# Tuning a minibinder against a YkuS family protein

The starting design is a 94-residue minibinder that lays its beta sheet against a YkuS family protein from Petroclostridium. All structures and binding effects described here are computed; none are measured.

Target sequence: MGKKIAIEPALTPVKDFLNEKGYNVVSLTHGMRKDSTDYKQFDAIVVTGMSDDFAGMEDTKTDAVVIDASGLTPAQVENEIRTRTK

Starting design: SPPRVRVTLRIEPKNRNIATVRVTITVTGNDRYDLLVIFYDADARRSRVESGSVDVRGTQDFPFFFDVPVGSRTVTKVYVIRDDEIVSVTTIRR

The predicted pose of the binder on its target:
Amino acid sequence: MGKKIAIEPALTPVKDFLNEKGYNVVSLTHGMRKDSTDYKQFDAIVVTGMSDDFAGMEDTKTDAVVIDASGLTPAQVENEIRTRTK
Amino acid sequence: SPPRVRVTLRIEPKNRNIATVRVTITVTGNDRYDLLVIFYDADARRSRVESGSVDVRGTQDFPFFFDVPVGSRTVTKVYVIRDDEIVSVTTIRR
């Protein structure tokens, strides 16, 4: 797949699942390089606790899709990535 | 040692149709921090990601802005990061 994913560090089961599927998964903290705090490099940013509607987070004015993993299985998170990113 | 972080949020009219969500991150510390702010307009289903690196000595305020239609429900999540570690997480729903 080759897609680049930033994820909250505490979401270990999701991170492990996506790594097994061939995604390039890094911690949210790793995307904050000194000379570039550029979250545009990521195809998706996976977080928790932002939405009660997991189908509803759309991406505007950013290159990265924001996905709320709250209440989702790792497979459901991957499905969100597949359907909402290229 | 960990920094002290306070996050405040105000919604201010810009005009009769648009309001500005202003998030102010107050950091007390003596280090370099990375700030990550995710704004979400729950009614329009739109997000915005803002970030920046700051050198803090003492107490400093860092504002971030997101324009939304008046009356939109919003969620804002703020991360403060030092040395690849999240040292503060704040979520505000309005």
């Amino acid at each position: 797949m080759g897609k680049k994913i930033a994820i909250e560090p505490a979401l270990t089961p999701v991170k492990d699942f996506l790594n097994e599927k061939g995604y390039n998964v890094v911690s949210l903290t790793h995307g904050m390089r000194k000379d570039s705090t550029d979250y545009k490099q990521f195809d998706a940013i996976v977080v928790t606790g932002m939405s009660d509607d997991f189908a509803g987070m759309e991406d505007t004015k950013t290159d990265a899709v924001v996905i709320d993993a709250s209440g989702l299985t790792p497979a459901q998170v991957e499905n969100e990535i597949r359907t909402r990113t290229k | 040692s960990p920094p002290r972080v306070r996050v405040t949020l105000r919604i201010e009219p810009k005009n009769r149709n648009i309001a500005t969500v202003r998030v102010t991150i107050t950091v007390t510390g003596n280090d370099r921090y990375d700030l990550l702010v995710i704004f979400y307009d729950a009614d329009a289903r739109r997000s915005r990601v803002e970030s920046g690196s700051v050198d803090v000595r003492g107490t400093q305020d860092f504002p971030f802005f997101f324009d939304v239609p008046v009356g939109s429900r919003t969620v804002t999540k703020v991360y403060v990061i030092r040395d690849d570690e999240i040292v503060s997480v704040t979520t505000i729903r309005r």

Residues belong to the binder unless marked as the target's. On strands 2 and 3, L36, I38 and V49 cover a hydrophobic surface formed by target L28, Y39, I45, M50 and V66. On strand 5, K77 and Y79 both engage target E8. Each variant applies its swaps to the running best, initially the starting design.

## The face of the sheet

S47K replaces a small strand 3 residue resting against target V66. Predicted affinity decreases sharply, and no reliable bound arrangement emerges. A long, charged lysine probably cannot fit against this hydrophobic spot.

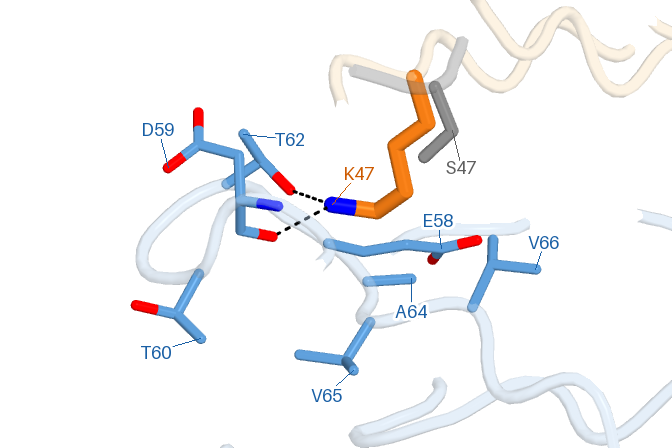
S47K near target A64 and V66, with the old side chain gray, the new one orange and target residues blue. These views use one predicted model apiece and draw its polar contacts as dashes; only those that persist from model to model count as bonds in the text.

I38Q and Y40N change strand 2, where I38 touches target M50 and V66 and Y40 touches target M57. The modelled interface deteriorates severely, leaving the binder without a convincing placement. Polar amides likely suit this greasy patch poorly, though either swap could be responsible.

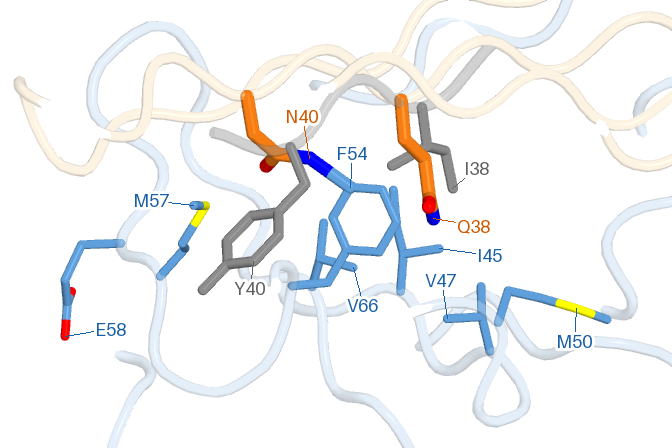
I38Q and Y40N with target M50, M57 and V66.

D34E lengthens a strand 2 residue lying against target M32. It comes with K77D, at a lysine that forms a salt bridge with target E8, hydrogen-bonds to the backbone of target T48 and touches target M50. Predicted binding is greatly reduced, and the pose becomes uncertain. Repulsion between D77 and target E8 is a plausible cause.

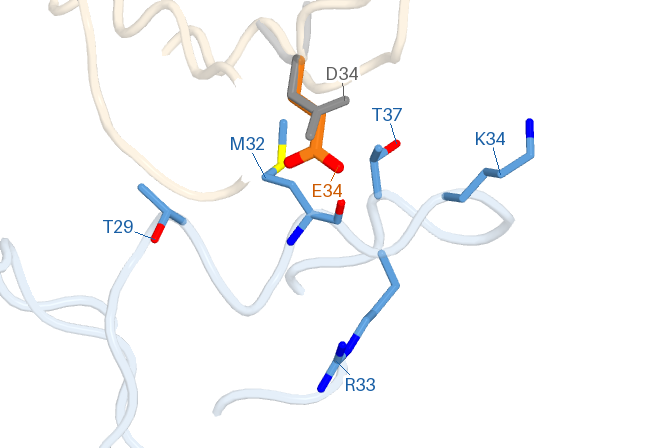
D34E, laid onto the earlier design's pose, near target M32 and R33.

I81V trims a strand 5 side chain that meets target T29. Predicted affinity decreases. Yet V81 touches target T29 and M32, and R45 gains a hydrogen bond to the backbone of target G56, so the contacts do not explain the loss.

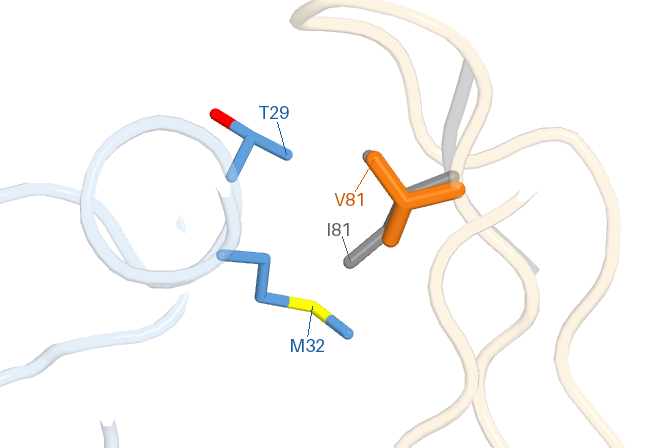
I81V beside target T29 and M32.

K77L puts a hydrophobic residue in place of the lysine that engages target E8, T48 and M50. The swap is predicted to be very harmful, and no dependable complex results. Leucine offers neither the charge nor the side-chain hydrogen bond, which suggests that packing alone is insufficient here.

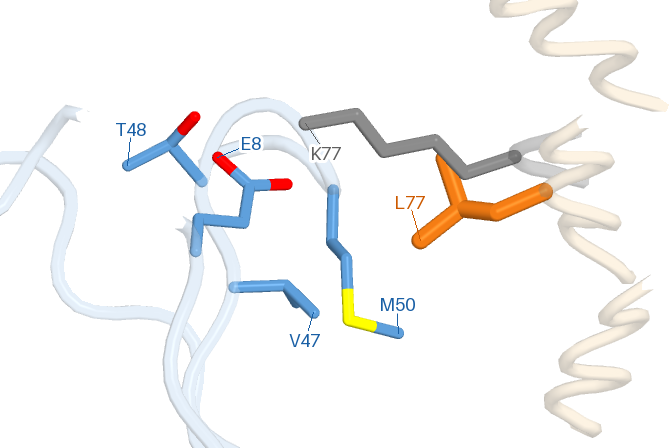
K77L with target E8, T48 and M50.

## The loop at position 84 and the surrounding strands

G52R alters a strand 3 glycine that grazes target M32 and T37, while D84E extends a loop residue whose backbone hydrogen-bonds to target T29. The modelled interface improves, and this variant becomes the running best. E84 keeps the backbone bond and now packs against and hydrogen-bonds to target H30. R52 only brushes target M32, and V49 loses target Y39. The reach to the histidine may help, but neither swap is tested alone.

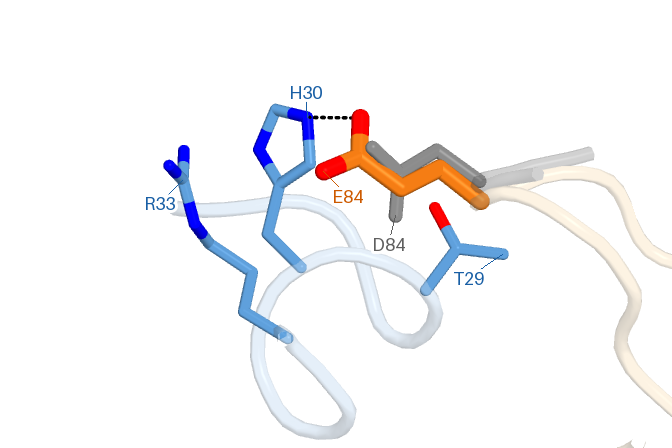
D84E with target T29, H30 and R33.

L36V shortens the residue covering target L28 and Y39, and R93E reverses the charge of a strand 6 arginine bonded to the backbone of target G49. Predicted affinity decreases steeply. The binder shifts: V36 meets target M32 instead, E93 hardly reaches target S51, and E84 gains a salt bridge with target R33. Lost leucine packing, the new negative charge or both may be to blame.

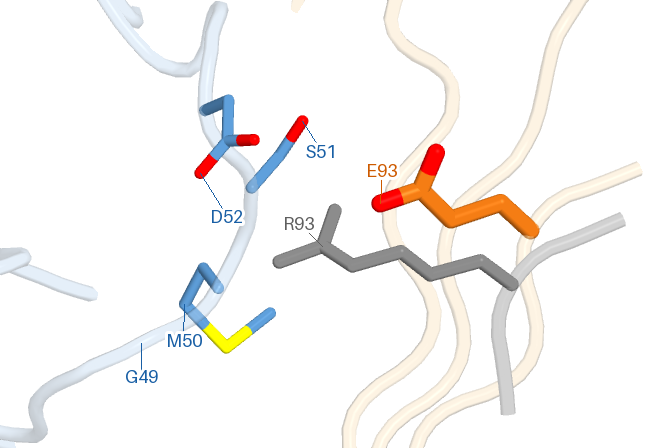
R93E near target G49, S51 and D52.

V75S makes a strand 5 contact with target M50 polar. Predicted binding is essentially unchanged, and the swap is not kept. Serine still touches that methionine and hydrogen-bonds to its backbone, perhaps offsetting a lost backbone bond between R45 and target E58.

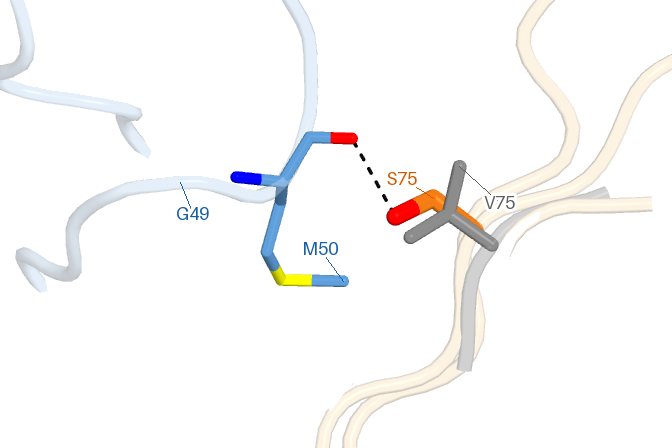
V75S beside target G49 and M50.

S47P and V75L change residues that sit against target V66 and M50, respectively. The modelled interface deteriorates badly, with no trustworthy pose. Proline lacks a backbone amide hydrogen and may disrupt strand 3, although crowding by the leucine cannot be excluded.

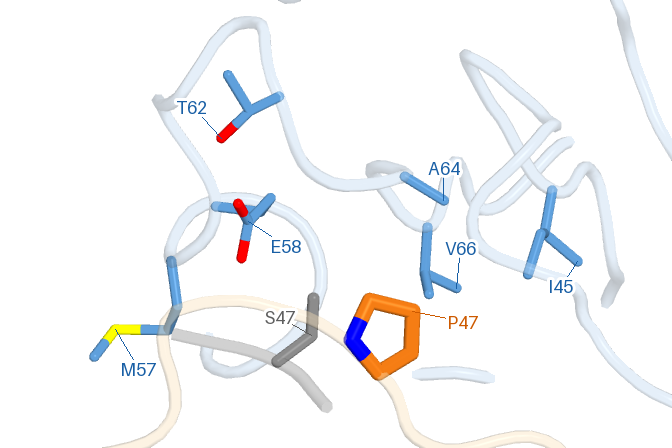
S47P near target I45, A64 and V66.

R52L and E85H act on residues that only skim target M32 and T29, respectively. The pair is predicted to be harmful. Both new side chains remain marginal, and contacts even appear elsewhere, including a salt bridge from R48 to target D63, so the cause is unclear.

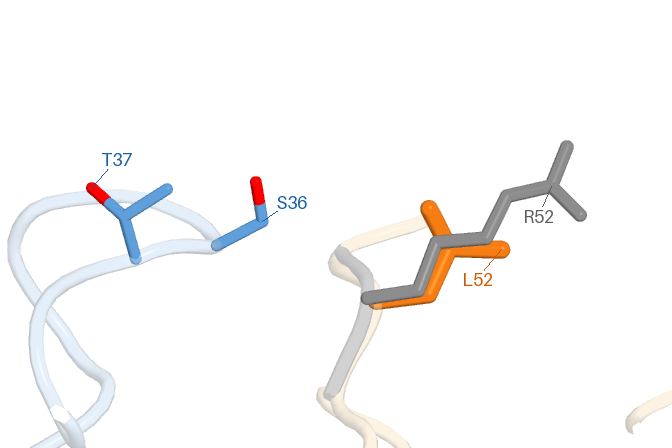
R52L near target S36 and T37.

R16E reverses a charge in a loop, at a position with no lasting target contact. Predicted binding is about the same, and the running best retains R16. The glutamate also stays clear of the target, which probably explains the tolerance.

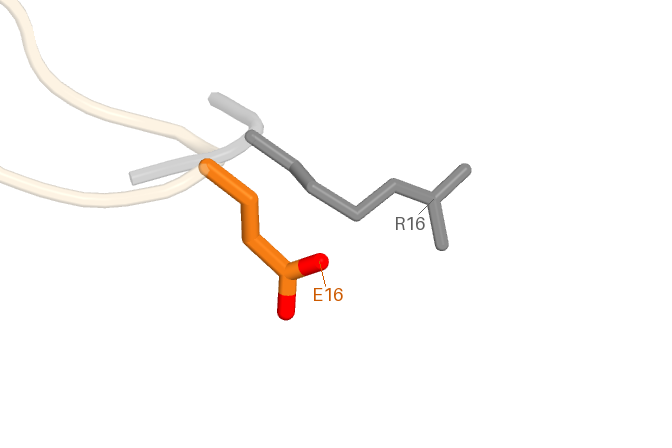
R16E, with no target residue close enough to draw.

R52F changes the arginine that brushes target M32, while Y79T removes a tyrosine that hydrogen-bonds to target E8 and lies against target E8 and L28. Predicted affinity decreases greatly. Neither new residue holds a steady contact, the binder moves, and I38 loses target V66. Threonine is probably too short to stand in for the tyrosine, though R52F may contribute.

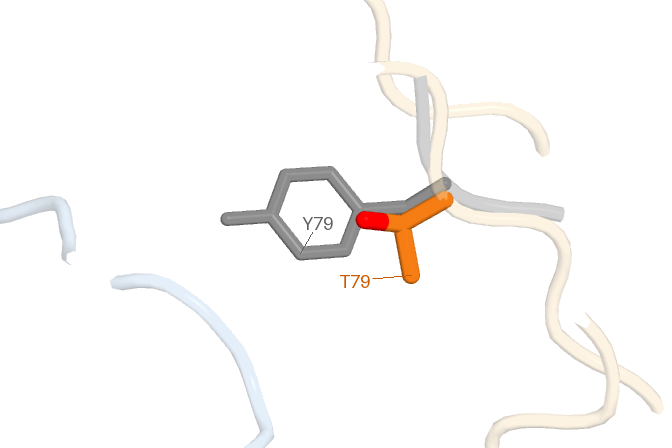
Y79T, with the old binder laid onto the new pose and no target residue close enough to draw.

## The rim of the interface

E84D shortens the loop residue bonded to target T29 and H30, and R93L replaces the arginine bonded to target G49. Together they are predicted to be harmless, but bring no gain and are not kept. D84 retains the backbone bond and touches target H30 without hydrogen-bonding to it, while L93 has no stable contact. Neither lost hydrogen bond appears essential.

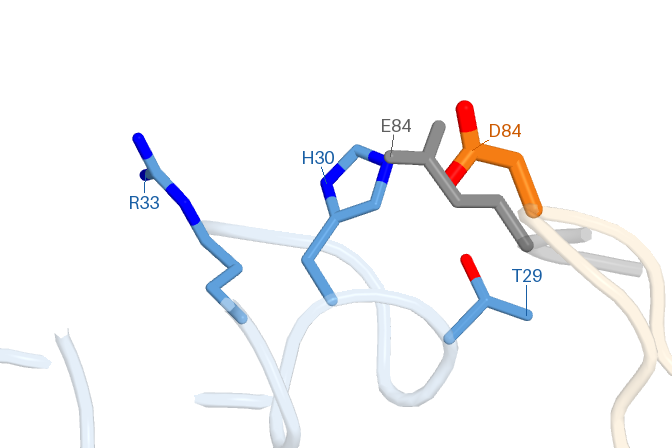
E84D with target T29, H30 and R33.

I81M and I86L exchange hydrophobic residues that both touch target T29, with I86 also meeting target P9. Predicted binding is effectively unchanged, so the isoleucines stay. The replacements keep those contacts, although S47 loses target V66. This patch seems to accept other nonpolar shapes of similar size.

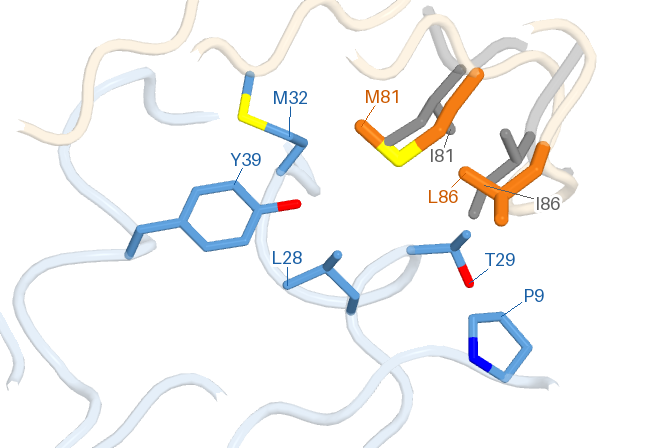
I81M and I86L with target P9, T29 and M32.

Y40A removes the ring lying against target M57. The modelled interface holds roughly level, and the swap is not carried forward. A40 only grazes target M50 and F54, and R45 loses its backbone bond to target E58. The ring appears dispensable, which casts more suspicion on I38Q in the earlier pair, although alanine is not asparagine.

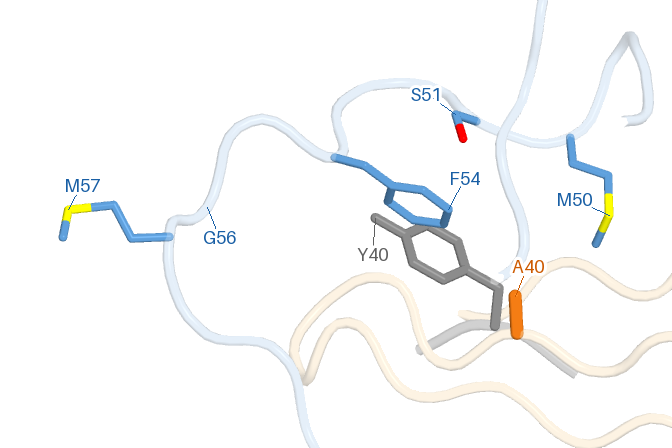
Y40A near target M50, F54 and M57.

D43T removes a negative charge from a loop position that makes no consistent target contact. Predicted affinity increases, and T43 joins the running best. It makes no steady contact either, but nearby R46 now packs against target D63 and forms a salt bridge with it, and V49 regains target Y39. The effect is probably indirect, perhaps through freeing R46 from a neighbouring negative charge.

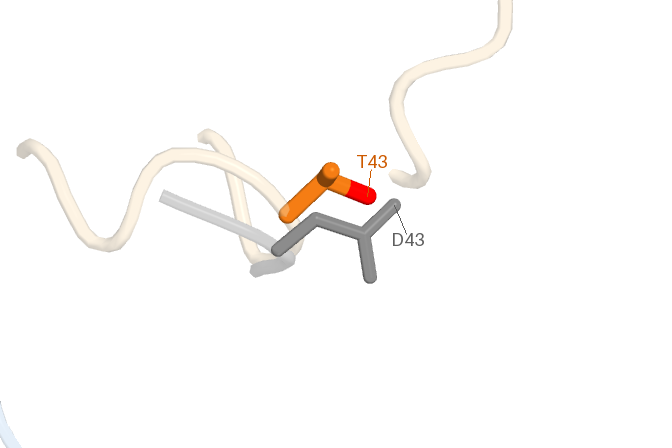
D43T, with no target residue within drawing distance.

R48H changes a strand 3 residue in glancing contact with target D63, and R93M replaces the arginine bonded to the backbone of target G49. Predicted binding is reduced. H48 hydrogen-bonds to target D63, but R46 loses its packing there, I81 loses a contact with target M32, and M93 merely skims target S51. Since leucine was tolerated at 93 in another pair, disturbance around target D63 may matter more.

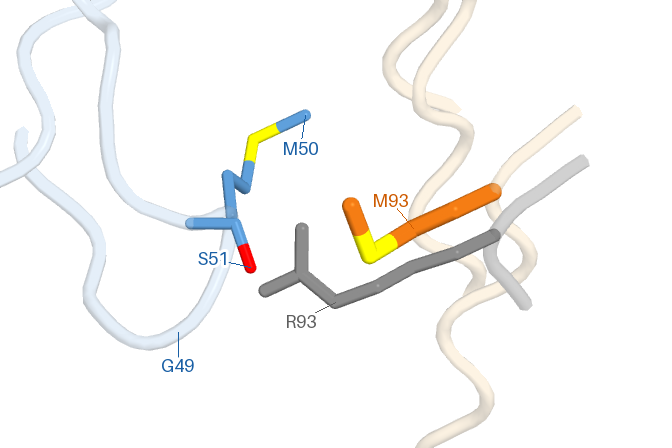
R93M near target G49, M50 and S51.

R16E, at the loop position without target contact, is now paired with E84Y, at the residue bonded to target T29 and H30. The modelled interface improves, and both swaps are kept. Y84 preserves the backbone bond and packs against both target residues, while E16 remains out of contact. Y40 gains target F54, and I81 loses target M32. Because R16E alone made little difference earlier, the tyrosine's broader surface is the likelier cause.

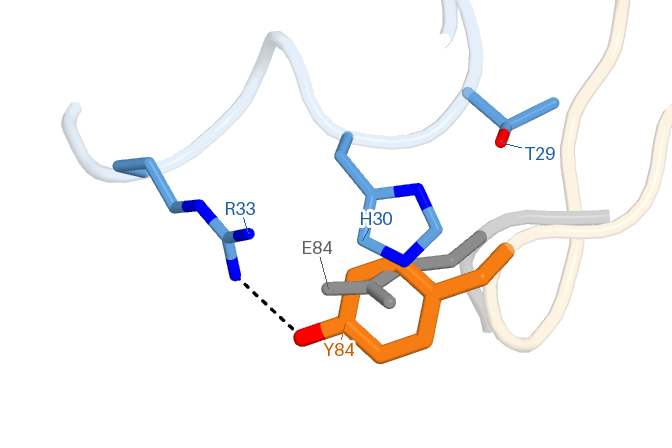
E84Y with target T29, H30 and R33.

## The whole interface

The best design overall carries R16E, D43T, G52R and D84Y relative to the start. Its predicted binding is greatly improved, and its interface is modelled with confidence.

Final design: SPPRVRVTLRIEPKNENIATVRVTITVTGNDRYDLLVIFYDATARRSRVESRSVDVRGTQDFPFFFDVPVGSRTVTKVYVIRDYEIVSVTTIRR

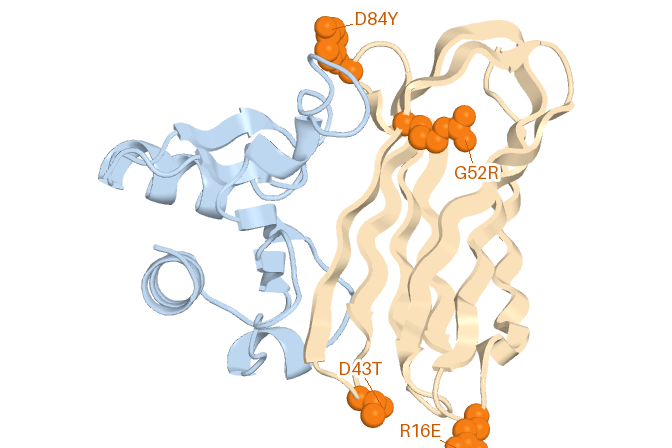
The final complex, with the target pale blue, the binder pale orange and side chains that differ from the start as orange spheres.

Against this target, the predictions favor a hydrophobic sheet face built on L36, I38 and V49, with a small residue at 47 beside target V66. They favor K77 for its positive charge at target E8, supported by the ring and hydroxyl of Y79, although the evidence for 36, 38 and 79 comes from paired swaps and V49 is never varied. Around target T29 and H30, they prefer nonpolar residues of about isoleucine's size at 81 and 86 and, probably, tyrosine at 84. Threonine is preferred to aspartate at 43, while 40 and 75 tolerate smaller side chains.

The predictions argue against lysine at 47, losing the lysine at 77 and shortening 81 to valine. Less certainly, they discourage proline at 47, a polar residue at 38, smaller residues at 36 or 79, and hydrophobic replacements for R52.